Minibinder variants against the gamma-butyrobetaine hydroxylase-like N-terminal domain-containing protein

Target sequence: MISPTEIVLDHPARTLTLSWPDGHTQRIGYAQLRVDCPCAECRKIRLDGGRVDARPDLTLDSLEAAGYGIRAVFGDGHARGIYPWPYLADMTARP

Starting binder sequence: GSAPLRLGNRVYEVEEGKYEIVPVEIFDPEFEKEHEIDLLARLVGNKIILEQYPFMRIEIDVKTKEIEARDKEFPEITKQILEKLQ

Modelled complex:
């Protein structure tokens, strides 16, 4: 399993930057990370035909590394987000 | 309809048309600590579908009790959950 070599948070810009072993970097906004949260609650919303929304000024209160990926706690109180490394690698930042 | 889901020492009633959030404790061997993860459970026909999107999906036939696991990108976590389903 491939994991990033570095993770950098830029709180003023509200972005997460991941550096991967092949040399590429990936930048993800906090709001986009929240919209794409794969947790059971967010999955349920999408399966019901709903939409997961995030404020553009959403903060990321904490990020904890685990063997399989990261756990994210957002400023809206959502703390169930676990993002496996392959999931993060496949995420595309969208303007 | 409904069907029971036994996971470790807990039993959940999984109803058709509803989604159950089922917490499970797993051991992360790389960081040597336990994590609680939320699984999504639903009943479709004769099968309970238990998933941690996007890396794990387990299907349990409610009549035969046969269990099928797919997308085993994280086999150690999947193995721990399968053991709790015994």

All structures and binding effects here are computed rather than measured, and may be mistaken.

The first variant makes R42L and F55M in the starting binder, the initial incumbent. Both are strand positions: Arg42 grazes target Leu47, and Phe55 rests on target Pro84. The pair's predicted affinity trails the incumbent's by a wide margin. No reliable pose emerges. Losing an aromatic ring against proline may be costly, but the mutations cannot be judged separately.

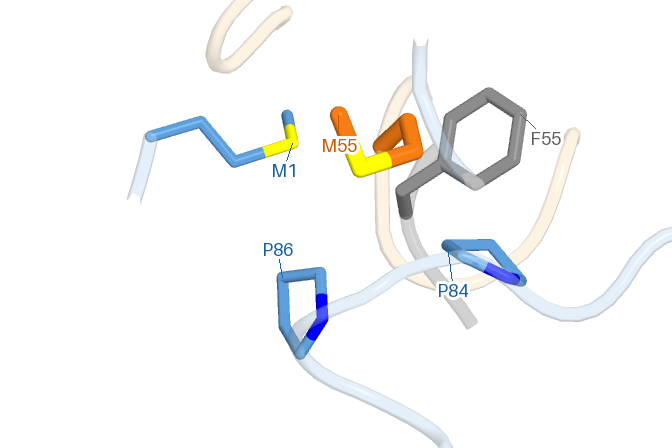
F55M near target Met1, Pro84 and Pro86, with the old side chain gray, the new one orange and target residues blue. In every panel, a dashed line is a polar contact in that particular model; the description keeps to bonds found in a majority of the models.

Y53F and I77L alter the binder's loop residue Tyr53, which lies against target Arg43, and helix residue Ile77, which contacts target Tyr68. Per the model, they probably leave affinity about the same, and the incumbent stays. Phe53 still meets Arg43, while Leu77 has no stable partner. Neither the hydroxyl nor the isoleucine contact appears essential.

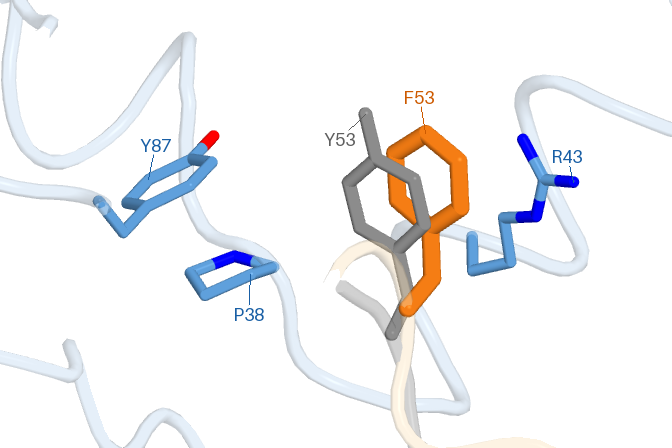
Y53F with target Pro38, Arg43 and Tyr87.

I21S is paired with Y53F. Binder Ile21, on a strand, covers target Ala40 and Glu41, and Tyr53 meets Arg43 of the same target helix. Against the incumbent, this variant loses on predicted affinity. Its placement is uncertain. Since Y53F was tolerated alongside I77L, suspicion falls on the small, polar serine, although it is not tested alone.

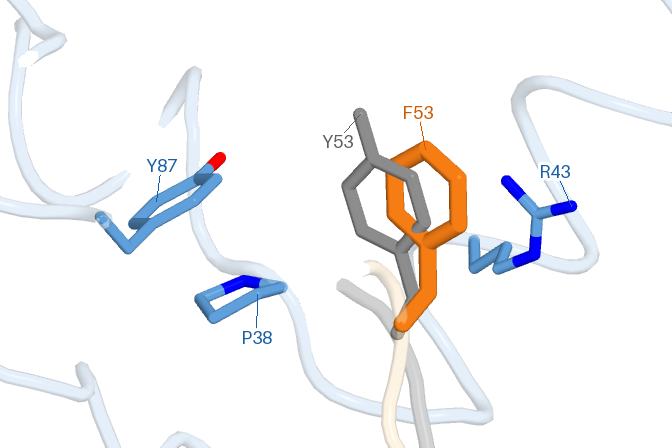
Y53F beside target Pro38, Arg43 and Tyr87.

D38N and F55Q replace binder Asp38, a strand residue salt-bridged to target Arg80, and Phe55, the ring on target Pro84. The prediction flags this variant as probably far looser than the incumbent. It yields no dependable complex. Asparagine lacks the charge and glutamine the nonpolar face, so either could be responsible.

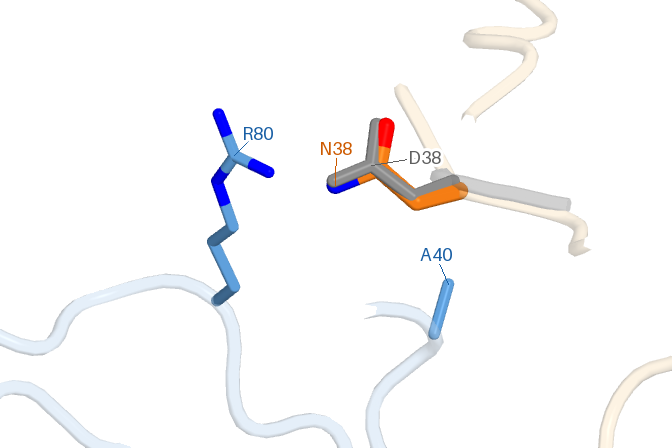
D38N laid onto the earlier design's pose, with target Ala40 and Arg80.

H35F and L39F share a binder strand. His35 touches target Ala66 and Tyr68 and hydrogen-bonds to the latter, while Leu39 brushes target Ala40. The modelled affinity roughly equals that of the incumbent, which is retained. Phe35 only skims target Tyr68 and Ile82, and Phe39 remains marginal. Binder Ile37 shifts from Ile82 to Tyr68, and binder Glu30 leaves target Gly67. The histidine's hydrogen bond seems dispensable.

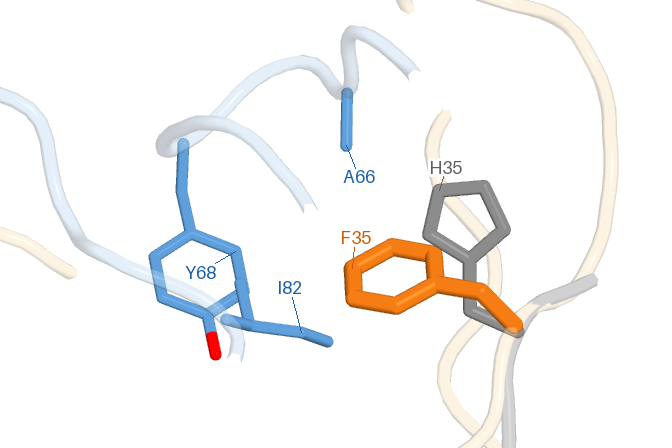
H35F with target Ala66, Tyr68 and Ile82.

R42E and F74L change binder Arg42, at the edge of target Leu47, and loop residue Phe74, nestled among target Met1, Tyr68, Pro84 and Pro86. Per the model, they probably lower affinity sharply. There is no trustworthy pose to inspect. Leucine may cover the ring's patch poorly, or the charge reversal may be at fault.

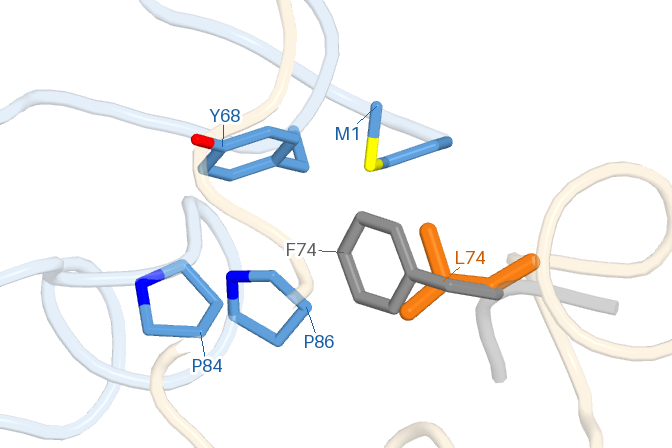
F74L laid onto the earlier design's pose, with target Met1, Tyr68, Pro84 and Pro86.

F31L and D38E affect the binder's loop residue Phe31, which lies along target Ala65, Ala66 and Gly67, and Asp38, the partner of target Arg80. The variant about ties on predicted affinity and is not adopted. Glu38 keeps the salt bridge and Leu31 still covers both alanines, though binder Ile37 loses target Ile82. Conserving charge and hydrophobic character apparently suffices here.

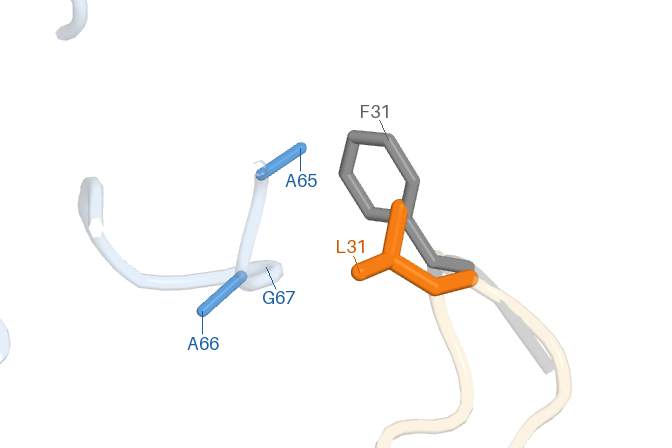
F31L with target Ala65, Ala66 and Gly67.

I21M, F31L and L39F come together. In the incumbent, Ile21 sits on target Ala40 and Glu41, Phe31 spans target Ala65 to Gly67, and Leu39 scarcely reaches Ala40. The model flags the variant as probably looser. Met21 contacts target Arg80 instead, Leu31 keeps its two alanines, Phe39 stays peripheral, and binder Tyr19 loses target Asp48. The other two mutations each appeared in a tie, so methionine leaving the target helix is a plausible cause, as is a combined effect.

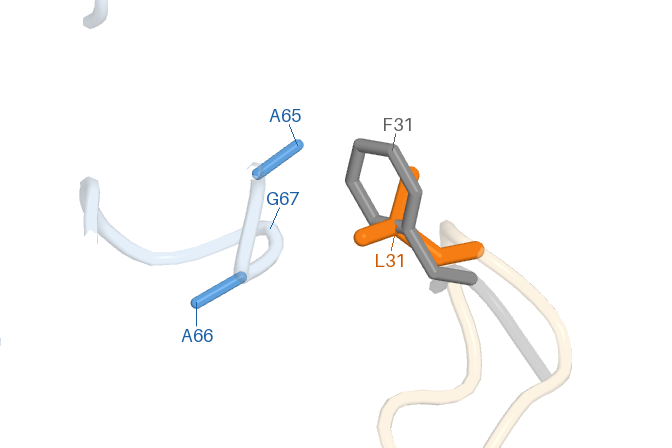
F31L beside target Ala65, Ala66 and Gly67.

F31H and Y53I replace two of the binder's loop aromatics, Phe31 on target Ala65 to Gly67 and Tyr53 on target Arg43. The computed affinity falls short of the incumbent's. The binding mode is unresolved. Histidine may be too polar for the alanine patch, and isoleucine offers arginine no flat face.

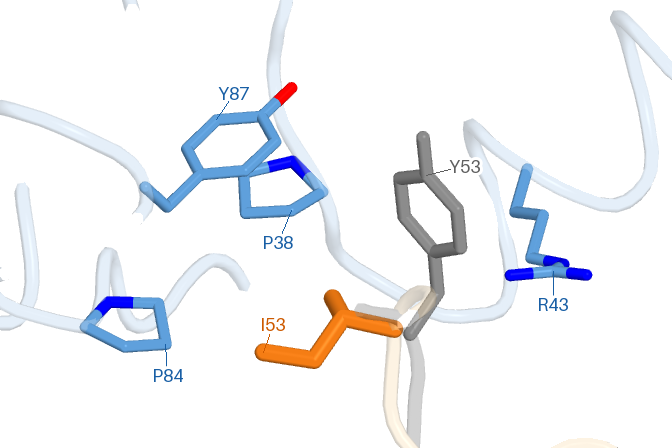
Y53I with target Pro38, Arg43, Pro84 and Tyr87.

L40Q and E51Q fall on binder strands, where Leu40 leans on target Ala40, Arg43 and Lys44, and Glu51 forms a salt bridge with Arg43. According to the model, they probably weaken binding greatly. The binder cannot be placed with confidence, perhaps because a hydrophobic contact and a charge pair with one target helix disappear together.

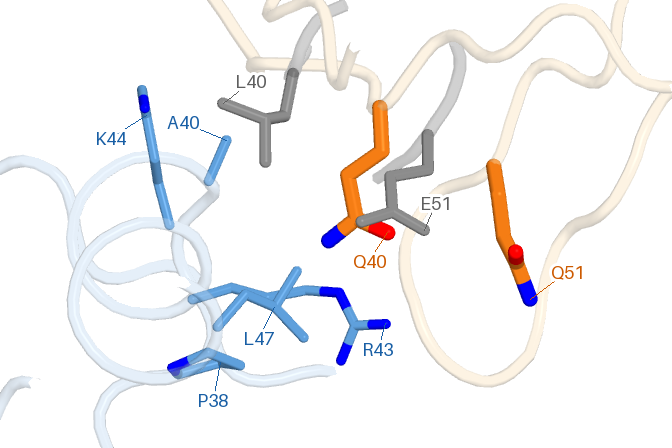
L40Q and E51Q with target Pro38, Ala40, Arg43, Lys44 and Leu47.

Y19R, E73F and F74M all lie in binder loops. Tyr19 rests against target Lys44, Leu47 and Asp48, Glu73 grazes target Pro86, and Phe74 contacts target Met1, Tyr68, Pro84 and Pro86. Against the incumbent, the variant wins on predicted affinity, and all three mutations are carried forward. Arg19 keeps Lys44 and Leu47 and forms a salt bridge with Asp48. Phe73 covers Met1 and Pro86, and Met74 retains Tyr68. Binder His35 loses target Ala66, and binder Leu40 loses target Ala40. The gain may reflect the new charge pair, the sharing of a nonpolar patch between two side chains, or both.

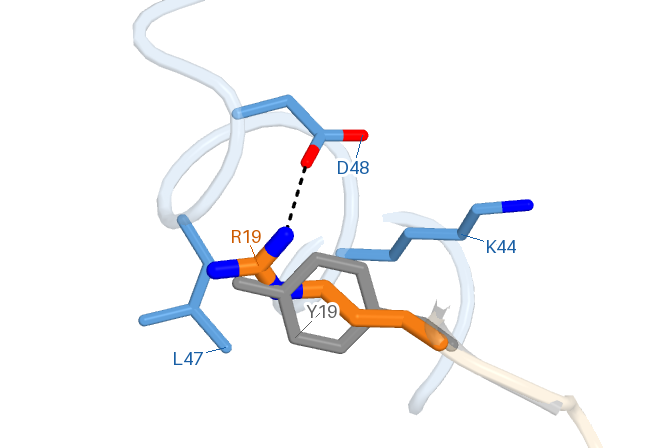
Y19R with target Lys44, Leu47 and Asp48.

E30N and K33H change the binder's loop residue Glu30, which touches target Gly67, and strand residue Lys33, salt-bridged to target Glu64. The prediction marks the pair as probably looser than the new incumbent. Asn30 meets target Ala66 and Tyr68, but His33 finds no lasting contact. Binder Asp28 moves its hydrogen bond from the Gly67 backbone to Tyr68, and binder His35 loses its own bond to Tyr68. The missing salt bridge or this rearrangement could explain the decline.

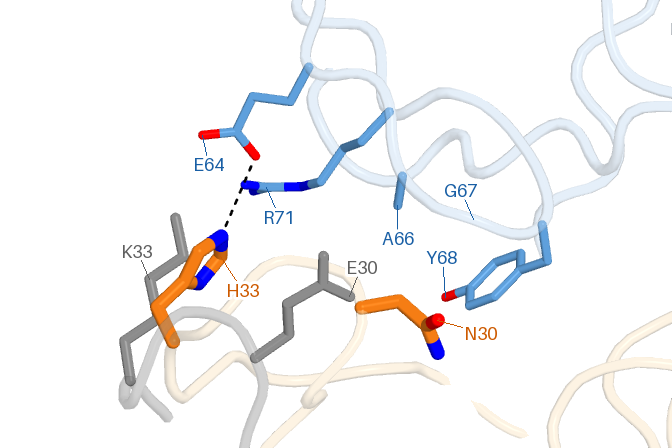
E30N and K33H, with the old binder laid onto the new pose, near target Glu64, Ala66, Gly67, Tyr68 and Arg71.

E30N is next combined with H35K. The incumbent's Glu30 touches target Gly67, and its His35 hydrogen-bonds to target Tyr68. The expected affinity trails the incumbent's. Asn30 lies on Tyr68, Lys35 comes close to target Arg71, and binder Asp28 again loses its bond to Gly67. Repulsion between the positive side chains is plausible, but E30N is common to both of these losses and may contribute.

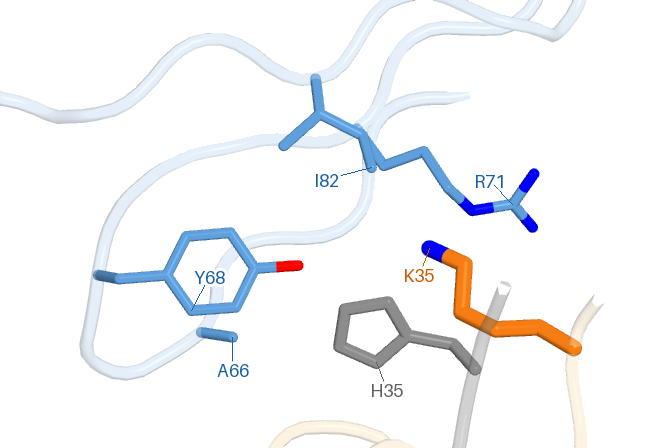
H35K with target Ala66, Tyr68, Arg71 and Ile82.

I21R, F31N and Y53N replace binder Ile21 on target Ala40 and Glu41, Phe31 on target Ala65 to Gly67, and Tyr53 on target Arg43. Per the model, they probably reduce affinity. The binder adopts a different pose, in which Arg21 has no regular partner, Asn31 hydrogen-bonds to Arg43, and Asn53 just reaches target Pro4. Removing so much nonpolar surface likely undermines the original arrangement.

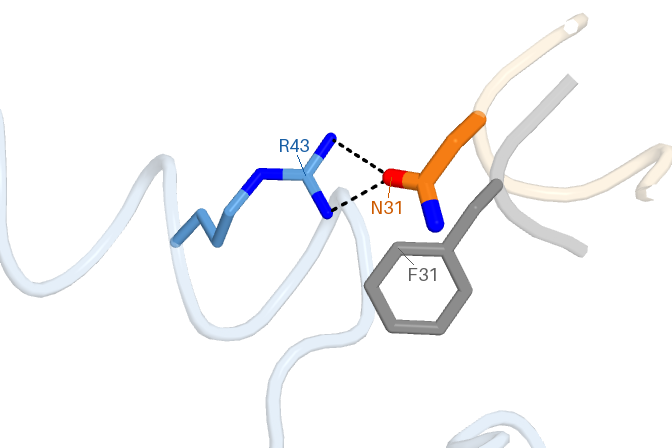
F31N and target Arg43, with the old binder laid onto the new pose.

P23Y and H35M alter two binder strand residues: Pro23, in faint contact with target Arg80, and His35, hydrogen-bonded to target Tyr68. The variant wins by a large margin on predicted affinity and becomes the incumbent. Tyr23 lies against Arg80 and hydrogen-bonds to target Glu41, while Met35 settles on target Arg71 and Ile82. Binder Asp28 now bonds to Tyr68, and binder Glu30 takes over the bond to the target's Gly67 backbone. Tyrosine seems to fill an underused site, and flexible, uncharged methionine may fit beside Arg71 better than lysine or a rigid phenylalanine. Their separate shares are unknown.

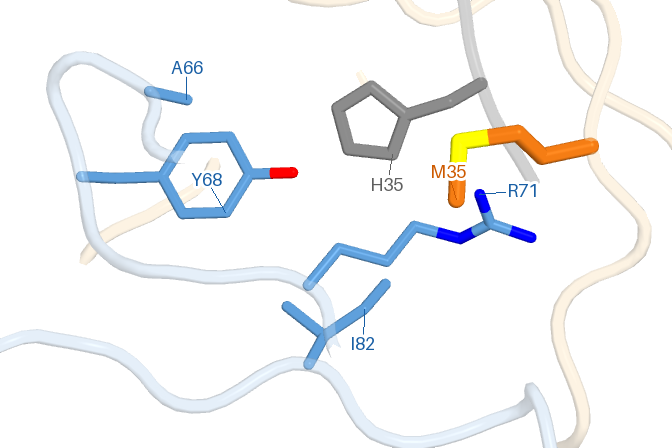
H35M with target Ala66, Tyr68, Arg71 and Ile82.

R42T and Q52R also sit on binder strands. Arg42 has no persistent target contact in this incumbent, and Gln52 skims target Cys39 and Ala40. The model flags the variant as probably tighter, and both mutations are kept. Arg52 presses on Cys39 and hydrogen-bonds to the backbone of target Arg80, while Thr42 stays unengaged. Binder Phe31 gains target Ile70 and binder Phe55 gains target Pro86, as some other packing lapses. Arginine's long reach may help, though an indirect effect of threonine cannot be excluded.

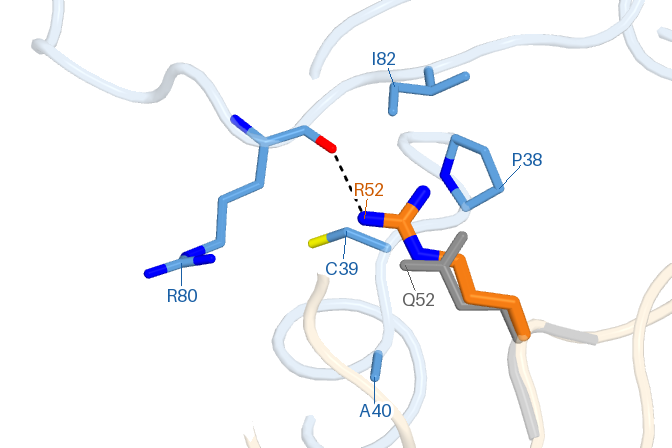
Q52R with target Pro38, Cys39, Ala40, Arg80 and Ile82.

The best design overall carries Y19R, P23Y, H35M, R42T, Q52R, E73F and F74M, and is predicted to bind far better than the start, with a confidently modelled interface.

Final binder sequence: GSAPLRLGNRVYEVEEGKREIVYVEIFDPEFEKEMEIDLLATLVGNKIILERYPFMRIEIDVKTKEIEARDKFMPEITKQILEKLQ

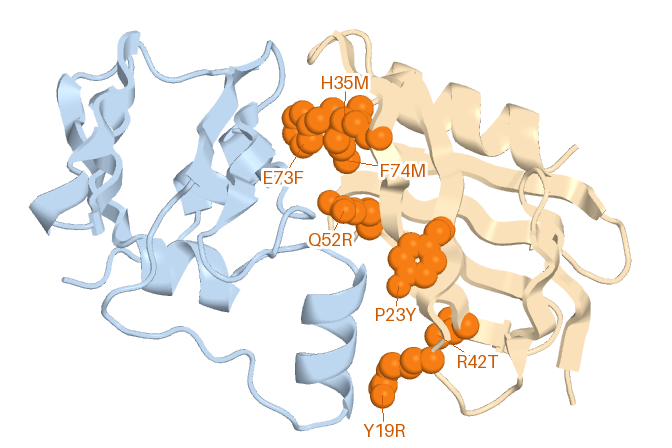
The final complex, with the target pale blue, the binder pale orange and side chains that differ from the start as orange spheres.

The predictions favor nonpolar coverage of several target patches, supported by matched polar groups, although every preference is inferred from combined mutations. Along the target helix from Ala40 to Asp48, they favor hydrophobic Ile21 and Leu40 on the binder, an aromatic at binder position 53 against target Arg43, and binder Arg19 opposite Asp48. Around target Cys39, Glu41 and Arg80, they favor binder Tyr23 and Arg52, which both pack and hydrogen-bond, plus an acid at position 38.

The target stretch from Glu64 to Arg71 suits a binder with phenylalanine or possibly leucine at 31, methionine at 35, Lys33 for the salt bridge, and Asp28 and Glu30 for hydrogen bonds. The target's Met1, Tyr68, Pro84 and Pro86 suit large nonpolar side chains, here binder Phe55, Phe73 and Met74. The predictions argue against polar replacements at binder positions 21, 31, 40 and 55, nonaromatic residues at 53, removal of the charges at 33 and 38, and a positive charge at 35 beside target Arg71.